The target is a DUF3143 domain-containing protein from the Terrabacteria group, and the sequence used may be a single domain of it.

Target sequence: MSLPTADTPLYNHPLPALEEWLKDLGCQQDSEQLHCWSITTSNWQAEISLEVEEIVVSYLNAAEGKRDLSRSFPYSLSREDVEAAVFSGP

Starting design, an 87-residue minibinder: MIKIKGKKVEIEVRGFTVLVDLDEKTMTVIDENGNEEVFYLEYEKDPNTYEFYGNPDNYWVNGYIQVDPKTKEPKRVYYMFPRKPLQ

Predicted structure:
């Protein structure tokens, strides 16, 4: 499936396109909670959850005291903006 | 809120009602004003998982329905409702 253009809001992506986007960026889908994704890079690790009204990203051990750092992004943002914000790391 | 009966799933969220029928392979979206739109389910993710999505007027209703392998009845439902704000 080809992705919508990168400036397309995420809410204008069908679910298979969101899945392909995350797979292309190196994320892995959880086998039981299908809305949950994870990624490990050389510099950071995150869990990405496709929640009902927003995307929630939790960067593991990235906050003070080795706590997780969470960010959320509404689906009204473009794919390119969310990609830049999320995959630049904590 | 999610209600499951047989091979049907009802999801109520933010005044919308979403009715998924795995036998007819349809998704019916009813907005807060009672307007209906019907979509056809086009994809299965694997033999026991259905994926549903729609594109009515630039918003998407998306989700997963995992079924029991023997009965094929829905057992786990997850949805996203990333409604585009009206202008």
């Amino acid at each position: 499936m080809s992705l919508p253009t990168a400036d397309t809001p995420l809410y204008n992506h069908p679910l298979p396109a969101l899945e392909e986007w995350l797979k292309d960026l190196g994320c892995q889908q959880d086998s039981e909670q299908l809305h949950c994704w994870s990624i490990t890079t050389s510099n950071w690790q995150a869990e990405i959850s496709l929640e009902v009204e927003e995307i929630v990203v939790s960067y593991l051990n990235a906050a003070e005291g080795k706590r997780d750092l969470s960010r959320s992004f509404p689906y009204s943002l473009s794919r390119e903006d969310v990609e830049a914000a999320v995959f630049s790391g904590p | 809120m999610i209600k499951i009966k047989g091979k049907k799933v009802e999801i109520e969220v933010r005044g919308f009602t979403v009715l998924v029928d795995l036998d007819e392979k349809t998704m019916t979206v009813i907005d807060e004003n009672g307007n209906e739109e019907v979509f056809y389910l086009e994809y299965e993710k694997d033999p026991n998982t259905y994926e549903f999505y729609g594109n009515p007027d630039n918003y998407w209703v998306n989700g997963y329905i995992q079924v029991d392998p023997k009965t094929k009845e829905p057992k786990r439902v997850y949805y996203m409702f990333p409604r585009k704000p009206l202008q």

The site on the target includes a loop from Leu10 to Pro14 and a helix bearing Leu15, Pro16, Leu18, Glu19 and Lys23. It extends to a second loop around Leu34, the stretch from Leu50 to Glu53, and Tyr75. The binder faces it mainly with three strands and nearby loops.

All structures and binding outcomes here are computational predictions, and none has been measured. Each design is made from, and compared with, the best so far, called the reference, which is initially the starting design.

## Design 1: Gln66Met

Gln66Met is level with the reference by the score and is not kept. Both side chains rest against target Leu34 from the binder's middle contact strand, and the more hydrophobic one adds no evident benefit.

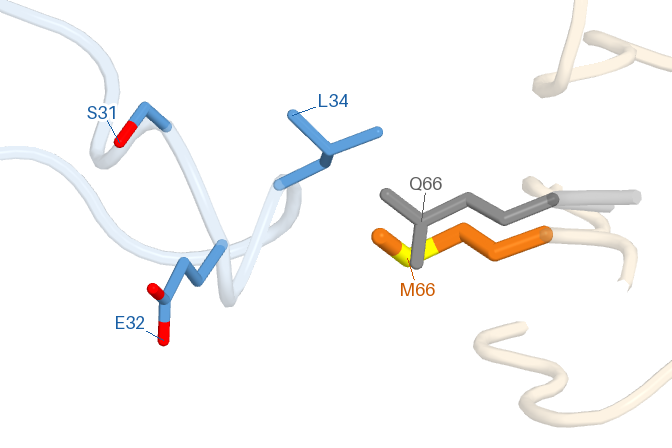
Gln66Met near target Ser31, Glu32 and Leu34, with the old side chain in gray, the new one in orange and target residues in blue. Each close-up shows one of several predicted models, with close polar atoms joined by dashes; the text follows the consensus of the predictions, so the two can differ.

## Design 2: Tyr64Asn

Tyr64Asn is inferior by the score. On the same strand, tyrosine lies against target Leu15, Glu19 and Leu34 and hydrogen-bonds to Glu19 and Gln29. Asparagine keeps only Leu34, probably because it is too short to reach the rest. A new contact between binder Met80 and target Leu18 does not compensate.

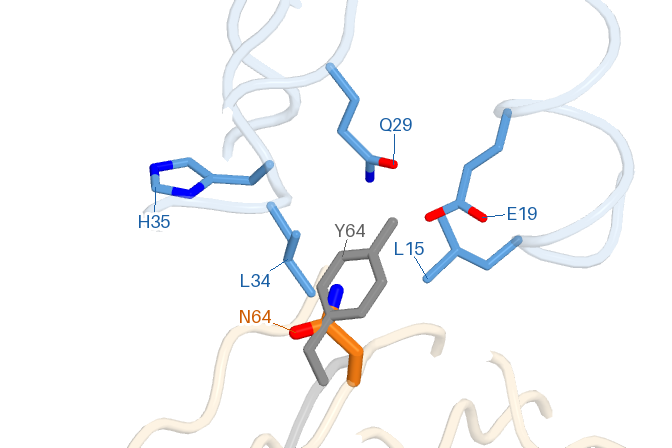
Tyr64Asn with target Leu15, Glu19, Gln29, Leu34 and His35.

## Design 3: Tyr64Arg/Phe81Met

By the score, Tyr64Arg/Phe81Met is far inferior. The binder can no longer be placed reliably, so its new contacts are unknown. Binder Phe81 bonds to target Val52 through its backbone, as methionine also could, so suspicion falls on the lost tyrosine, though this pair cannot settle it.

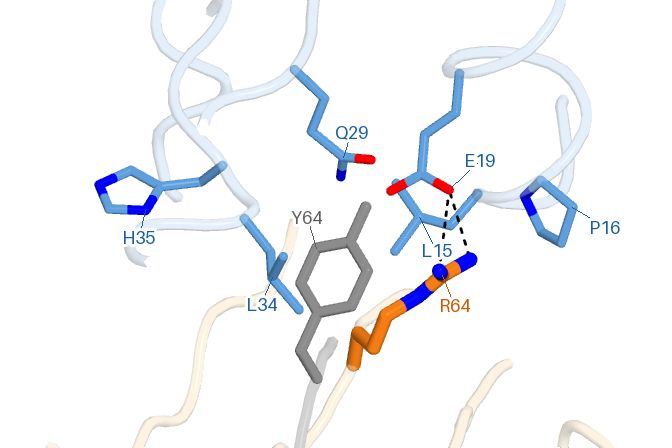
Tyr64Arg among target Leu15, Pro16, Glu19, Gln29 and Leu34.

## Design 4: Lys84His

Lys84His leaves the score about unchanged and is not kept. This loop residue goes from grazing target Tyr11 to grazing Glu53. Binder Trp60 and Asn62 gain contacts along the target's Tyr11 loop, without apparent benefit.

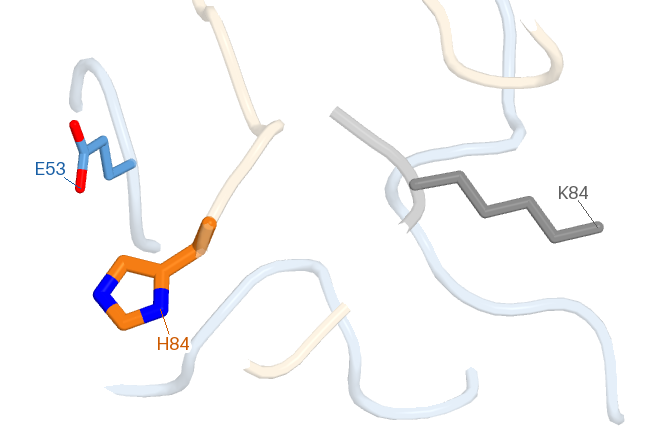
Lys84His near target Glu53, with the old binder laid onto the new pose.

## Design 5: Thr49Val/Arg76His

Thr49Val/Arg76His, a pair of strand edits, is inferior by the score. Valine meets target Leu34 as threonine does, while histidine loses arginine's faint touch on target Glu32. These small changes do not explain the decline or show which edit causes it.

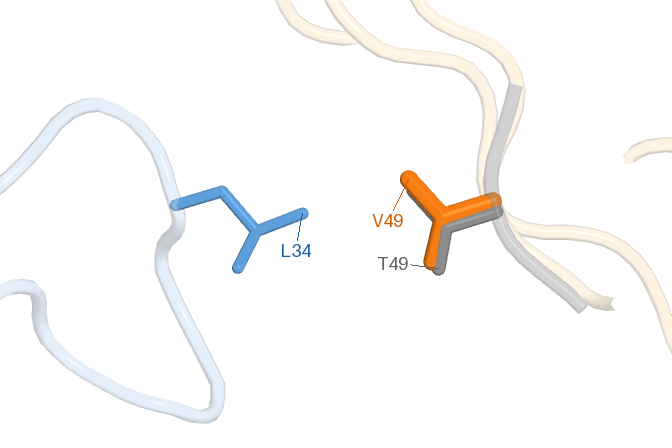
Thr49Val beside target Leu34.

## Design 6: Arg76Lys/Lys84Arg

Arg76Lys/Lys84Arg scores on a par with the reference, which stays. Both edits preserve positive charge at the fringe of the interface. Binder Lys76 still brushes target Glu32, and Arg84 has no stable partner.

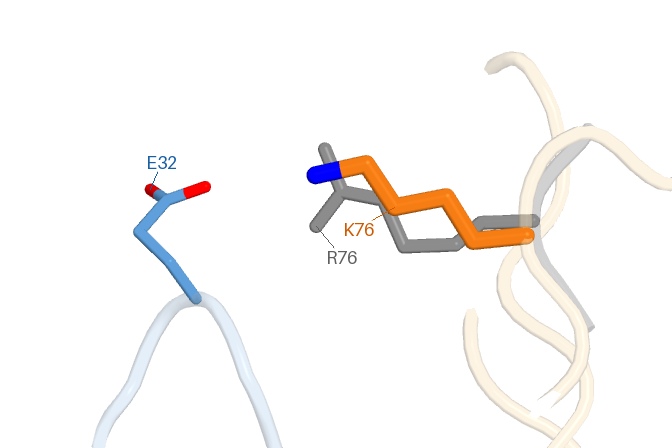
Arg76Lys beside target Glu32.

## Design 7: Trp60Ile/Pro82Phe

Trp60Ile/Pro82Phe is about equal by the score and is not kept. Tryptophan covers target Asn12, His13 and Pro14 and bonds to the Asn12 backbone, whereas isoleucine meets only Tyr11. On the neighbouring strand, phenylalanine keeps target Tyr11 and trades Tyr75 for Ser76. Binder Asn62 and Tyr78 gain contacts while Glu51 and Tyr53 lose some, so the effects may cancel.

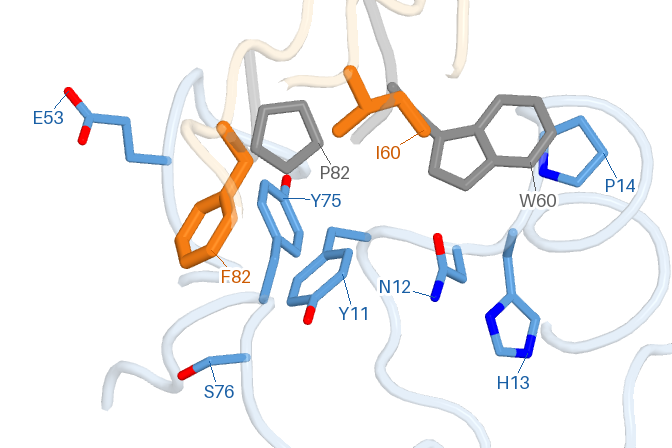
Trp60Ile/Pro82Phe with target Tyr11 to Pro14, Glu53, Tyr75 and Ser76.

## Design 8: Tyr64Phe/Met80Lys

Tyr64Phe/Met80Lys is far inferior by the score, and the modelled binding mode is uncertain. Phenylalanine lacks the hydroxyl that bonds to target Glu19 and Gln29. Lysine brings a charge to a strand position where methionine nestles against target Leu15 and Leu50. Either could be costly.

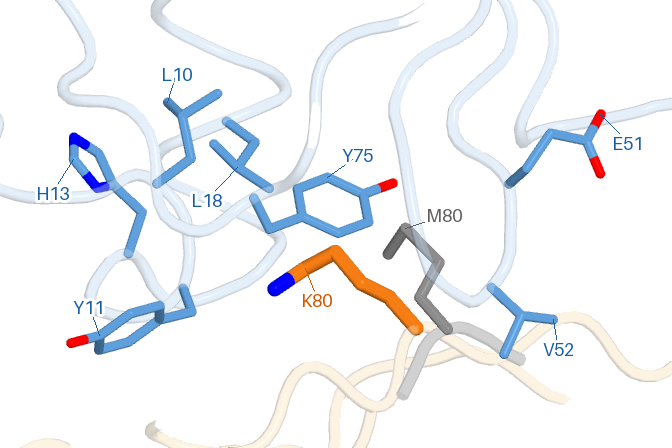
Met80Lys among target Tyr11, His13, Leu18, Val52 and Tyr75.

## Design 9: Lys45Trp

Lys45Trp makes little difference to the score and is not kept. This loop position holds on to target Leu34 but loses a salt bridge to Glu19 and a hydrogen bond to Gln29. Relief of repulsion from target Lys23 may offset those losses.

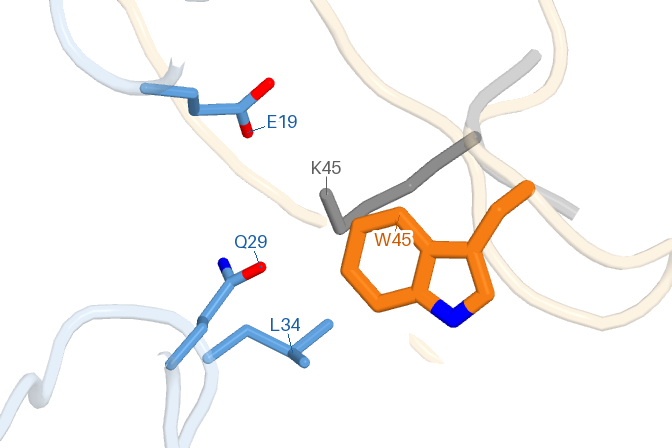
Lys45Trp with target Glu19, Gln29 and Leu34.

## Design 10: Glu51Ile

Glu51Ile is superior by the score and becomes the reference. At this strand position, glutamate sits on nonpolar target Leu15 and Pro16, close to the like charge of Glu19. Isoleucine keeps the packing without the charge, which probably suits both the hydrophobic patch and its acidic neighbour. Binder Tyr78 also gains contact with target Gln33.

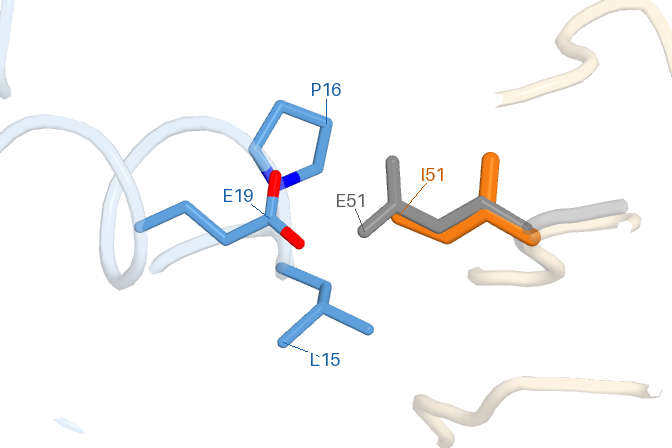
Glu51Ile with target Leu15, Pro16 and Glu19.

## Design 11: Tyr78Gly

Against the new reference, Tyr78Gly is far inferior by the score, and no dependable pose emerges. The edit deletes a ring that leans on target Gln33 and His35. Glycine may also loosen the strand that carries binder Met80 and Phe81.

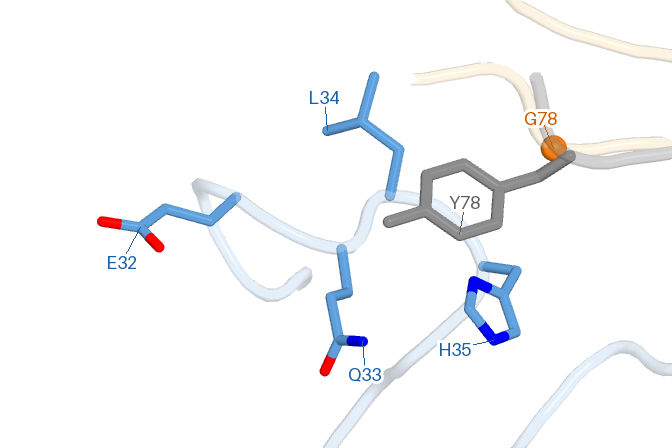
Tyr78Gly beside target Glu32 to His35.

## Design 12: Tyr64Arg

Tyr64Arg without a partner edit is far inferior by the score, and the binder's placement is again unreliable. Arginine might in principle pair with target Glu19, but it apparently cannot replace a ring that also fits against Leu15 and Leu34.

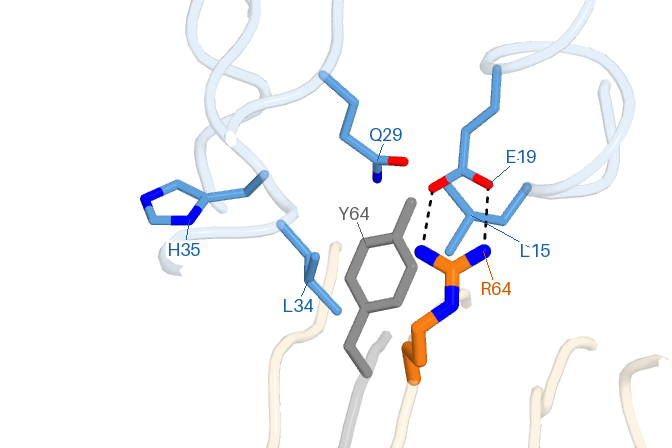
Tyr64Arg with target Leu15, Glu19, Gln29, Leu34 and His35.

## Design 13: Thr49Ile/Asn55Leu

Thr49Ile/Asn55Leu proves inferior by the score. Isoleucine presses on target Leu34, which threonine only skims in this reference. In a binder loop, leucine just reaches target Asn12, where asparagine has no lasting contact. Binder Arg83 also gains a salt bridge to target Glu53, so the contacts do not explain the loss.

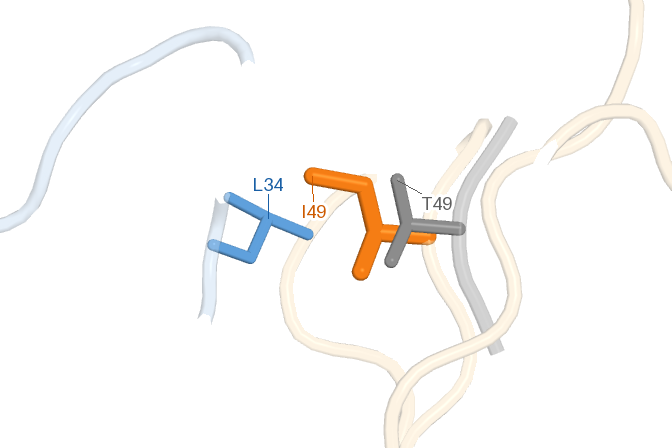
Thr49Ile beside target Leu34.

## Design 14: Tyr79Ala/Met80Tyr

By the score, Tyr79Ala/Met80Tyr is far inferior. Alanine gives up most of the packing on target Val52. The new tyrosine keeps methionine's contacts with target Leu15 and Tyr75, loses Leu50, and adds Leu18 and Val52. Lost cover at position 79, a poorly fitting ring at 80, or both may be responsible.

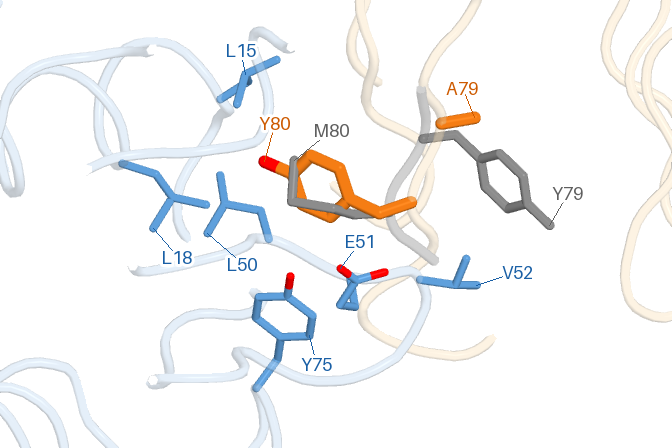
Tyr79Ala/Met80Tyr among target Leu15, Leu18, Leu50, Val52 and Tyr75.

## Design 15: Thr49Ile

Thr49Ile alone is inferior by the score, despite closer contact with target Leu34. It could therefore account for the result of design 13. Together with the earlier valine design, this hints that threonine's small, polar side chain is useful, though no target contact shows why.

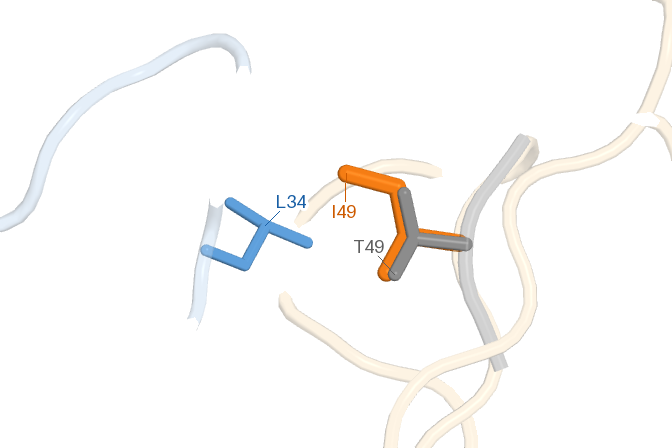
Thr49Ile, as a single edit, next to target Leu34.

## Design 16: Asn55Leu/Pro82Ala

Asn55Leu/Pro82Ala is far superior by the score, and both edits join Glu51Ile in the reference. Unlike the unengaged asparagine, leucine lies across target Asn12, His13 and Pro14. Alanine keeps target Tyr11 but releases Tyr75. Binder Trp60 now reaches target Leu18 and Tyr75 and bonds to the His13 backbone.

Possibly the smaller alanine lets the tryptophan shift, freeing the target loop for leucine. That would fit leucine's marginal contact in design 13, but neither edit is tested alone.

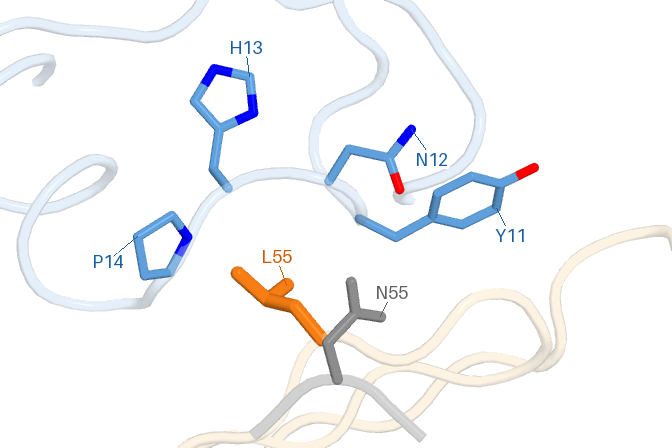
Asn55Leu with target Tyr11, Asn12, His13 and Pro14.

## Design 17: Thr49Arg/Asn62His

Thr49Arg/Asn62His is far inferior to this reference by the score. On the middle strand, histidine keeps asparagine's bond to the target Leu15 backbone and adds contact with Pro14. Arginine settles on target Leu34, while binder Lys45 loses its links to target Glu19 and Gln29, and binder Glu44 comes near the like-charged Glu19. This disturbed loop may be the cost, but neither edit can be singled out.

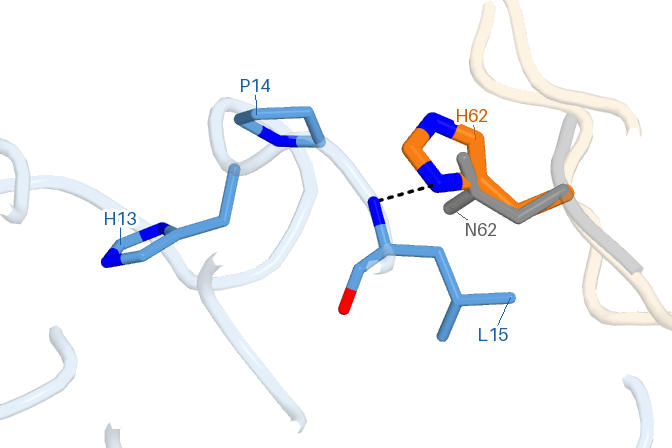
Asn62His with target His13, Pro14 and Leu15.

## Design 18: Tyr79Ile/Phe81Tyr

Tyr79Ile/Phe81Tyr comes out far inferior by the score. Isoleucine scarcely reaches target Val52, while the new tyrosine keeps the backbone bond to it and adds contact with Glu53. Binder Tyr78 loses target Gln33, and binder Lys84 loses its bond to target Tyr11. Weakened packing at position 79 echoes design 14 and is a plausible, unproven cause.

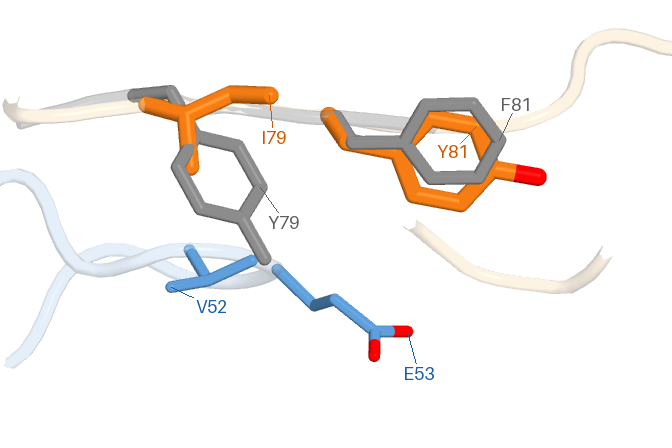
Tyr79Ile/Phe81Tyr beside target Val52 and Glu53.

## The resulting binder

The overall best is design 16, carrying Glu51Ile/Asn55Leu/Pro82Ala. It is far superior to the start by the score, and its interface is predicted with confidence.

Final sequence: MIKIKGKKVEIEVRGFTVLVDLDEKTMTVIDENGNEEVFYLEYEKDPNTYIFYGLPDNYWVNGYIQVDPKTKEPKRVYYMFARKPLQ

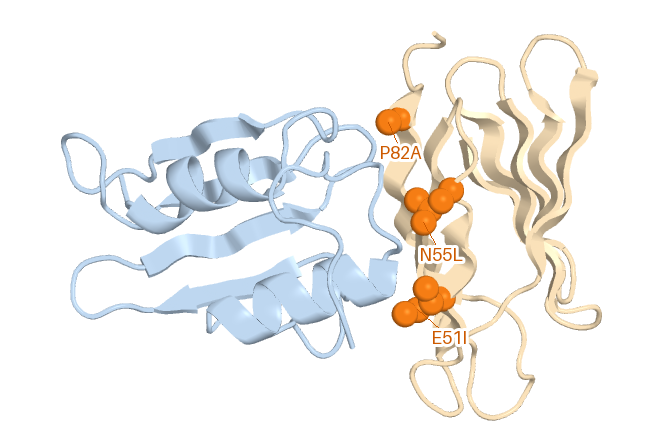
The final complex, with the target in pale blue, the binder in pale orange and the Glu51Ile/Asn55Leu/Pro82Ala side chains as orange spheres.

The predictions favor hydrophobic cover around target Leu15, supplied by binder Ile51 and Met80, and a tyrosine at 64 that both packs there and hydrogen-bonds to target Glu19 and Gln29. Along the target's Tyr11 loop, they favor binder Leu55 and a small Ala82 together, alongside Trp60. They also favor keeping the rings of binder Tyr78 and Tyr79 and the backbone bond from position 81 to target Val52.

Binder positions 45, 66 and 84 tolerate the substitutions tried. The predictions argue against an acid at 51, asparagine or arginine at 64, glycine at 78 and isoleucine in place of Thr49. Less certainly, because the edits come in pairs, they also disfavor valine or arginine at 49, a smaller residue at 79, and a charge or a ring at 80.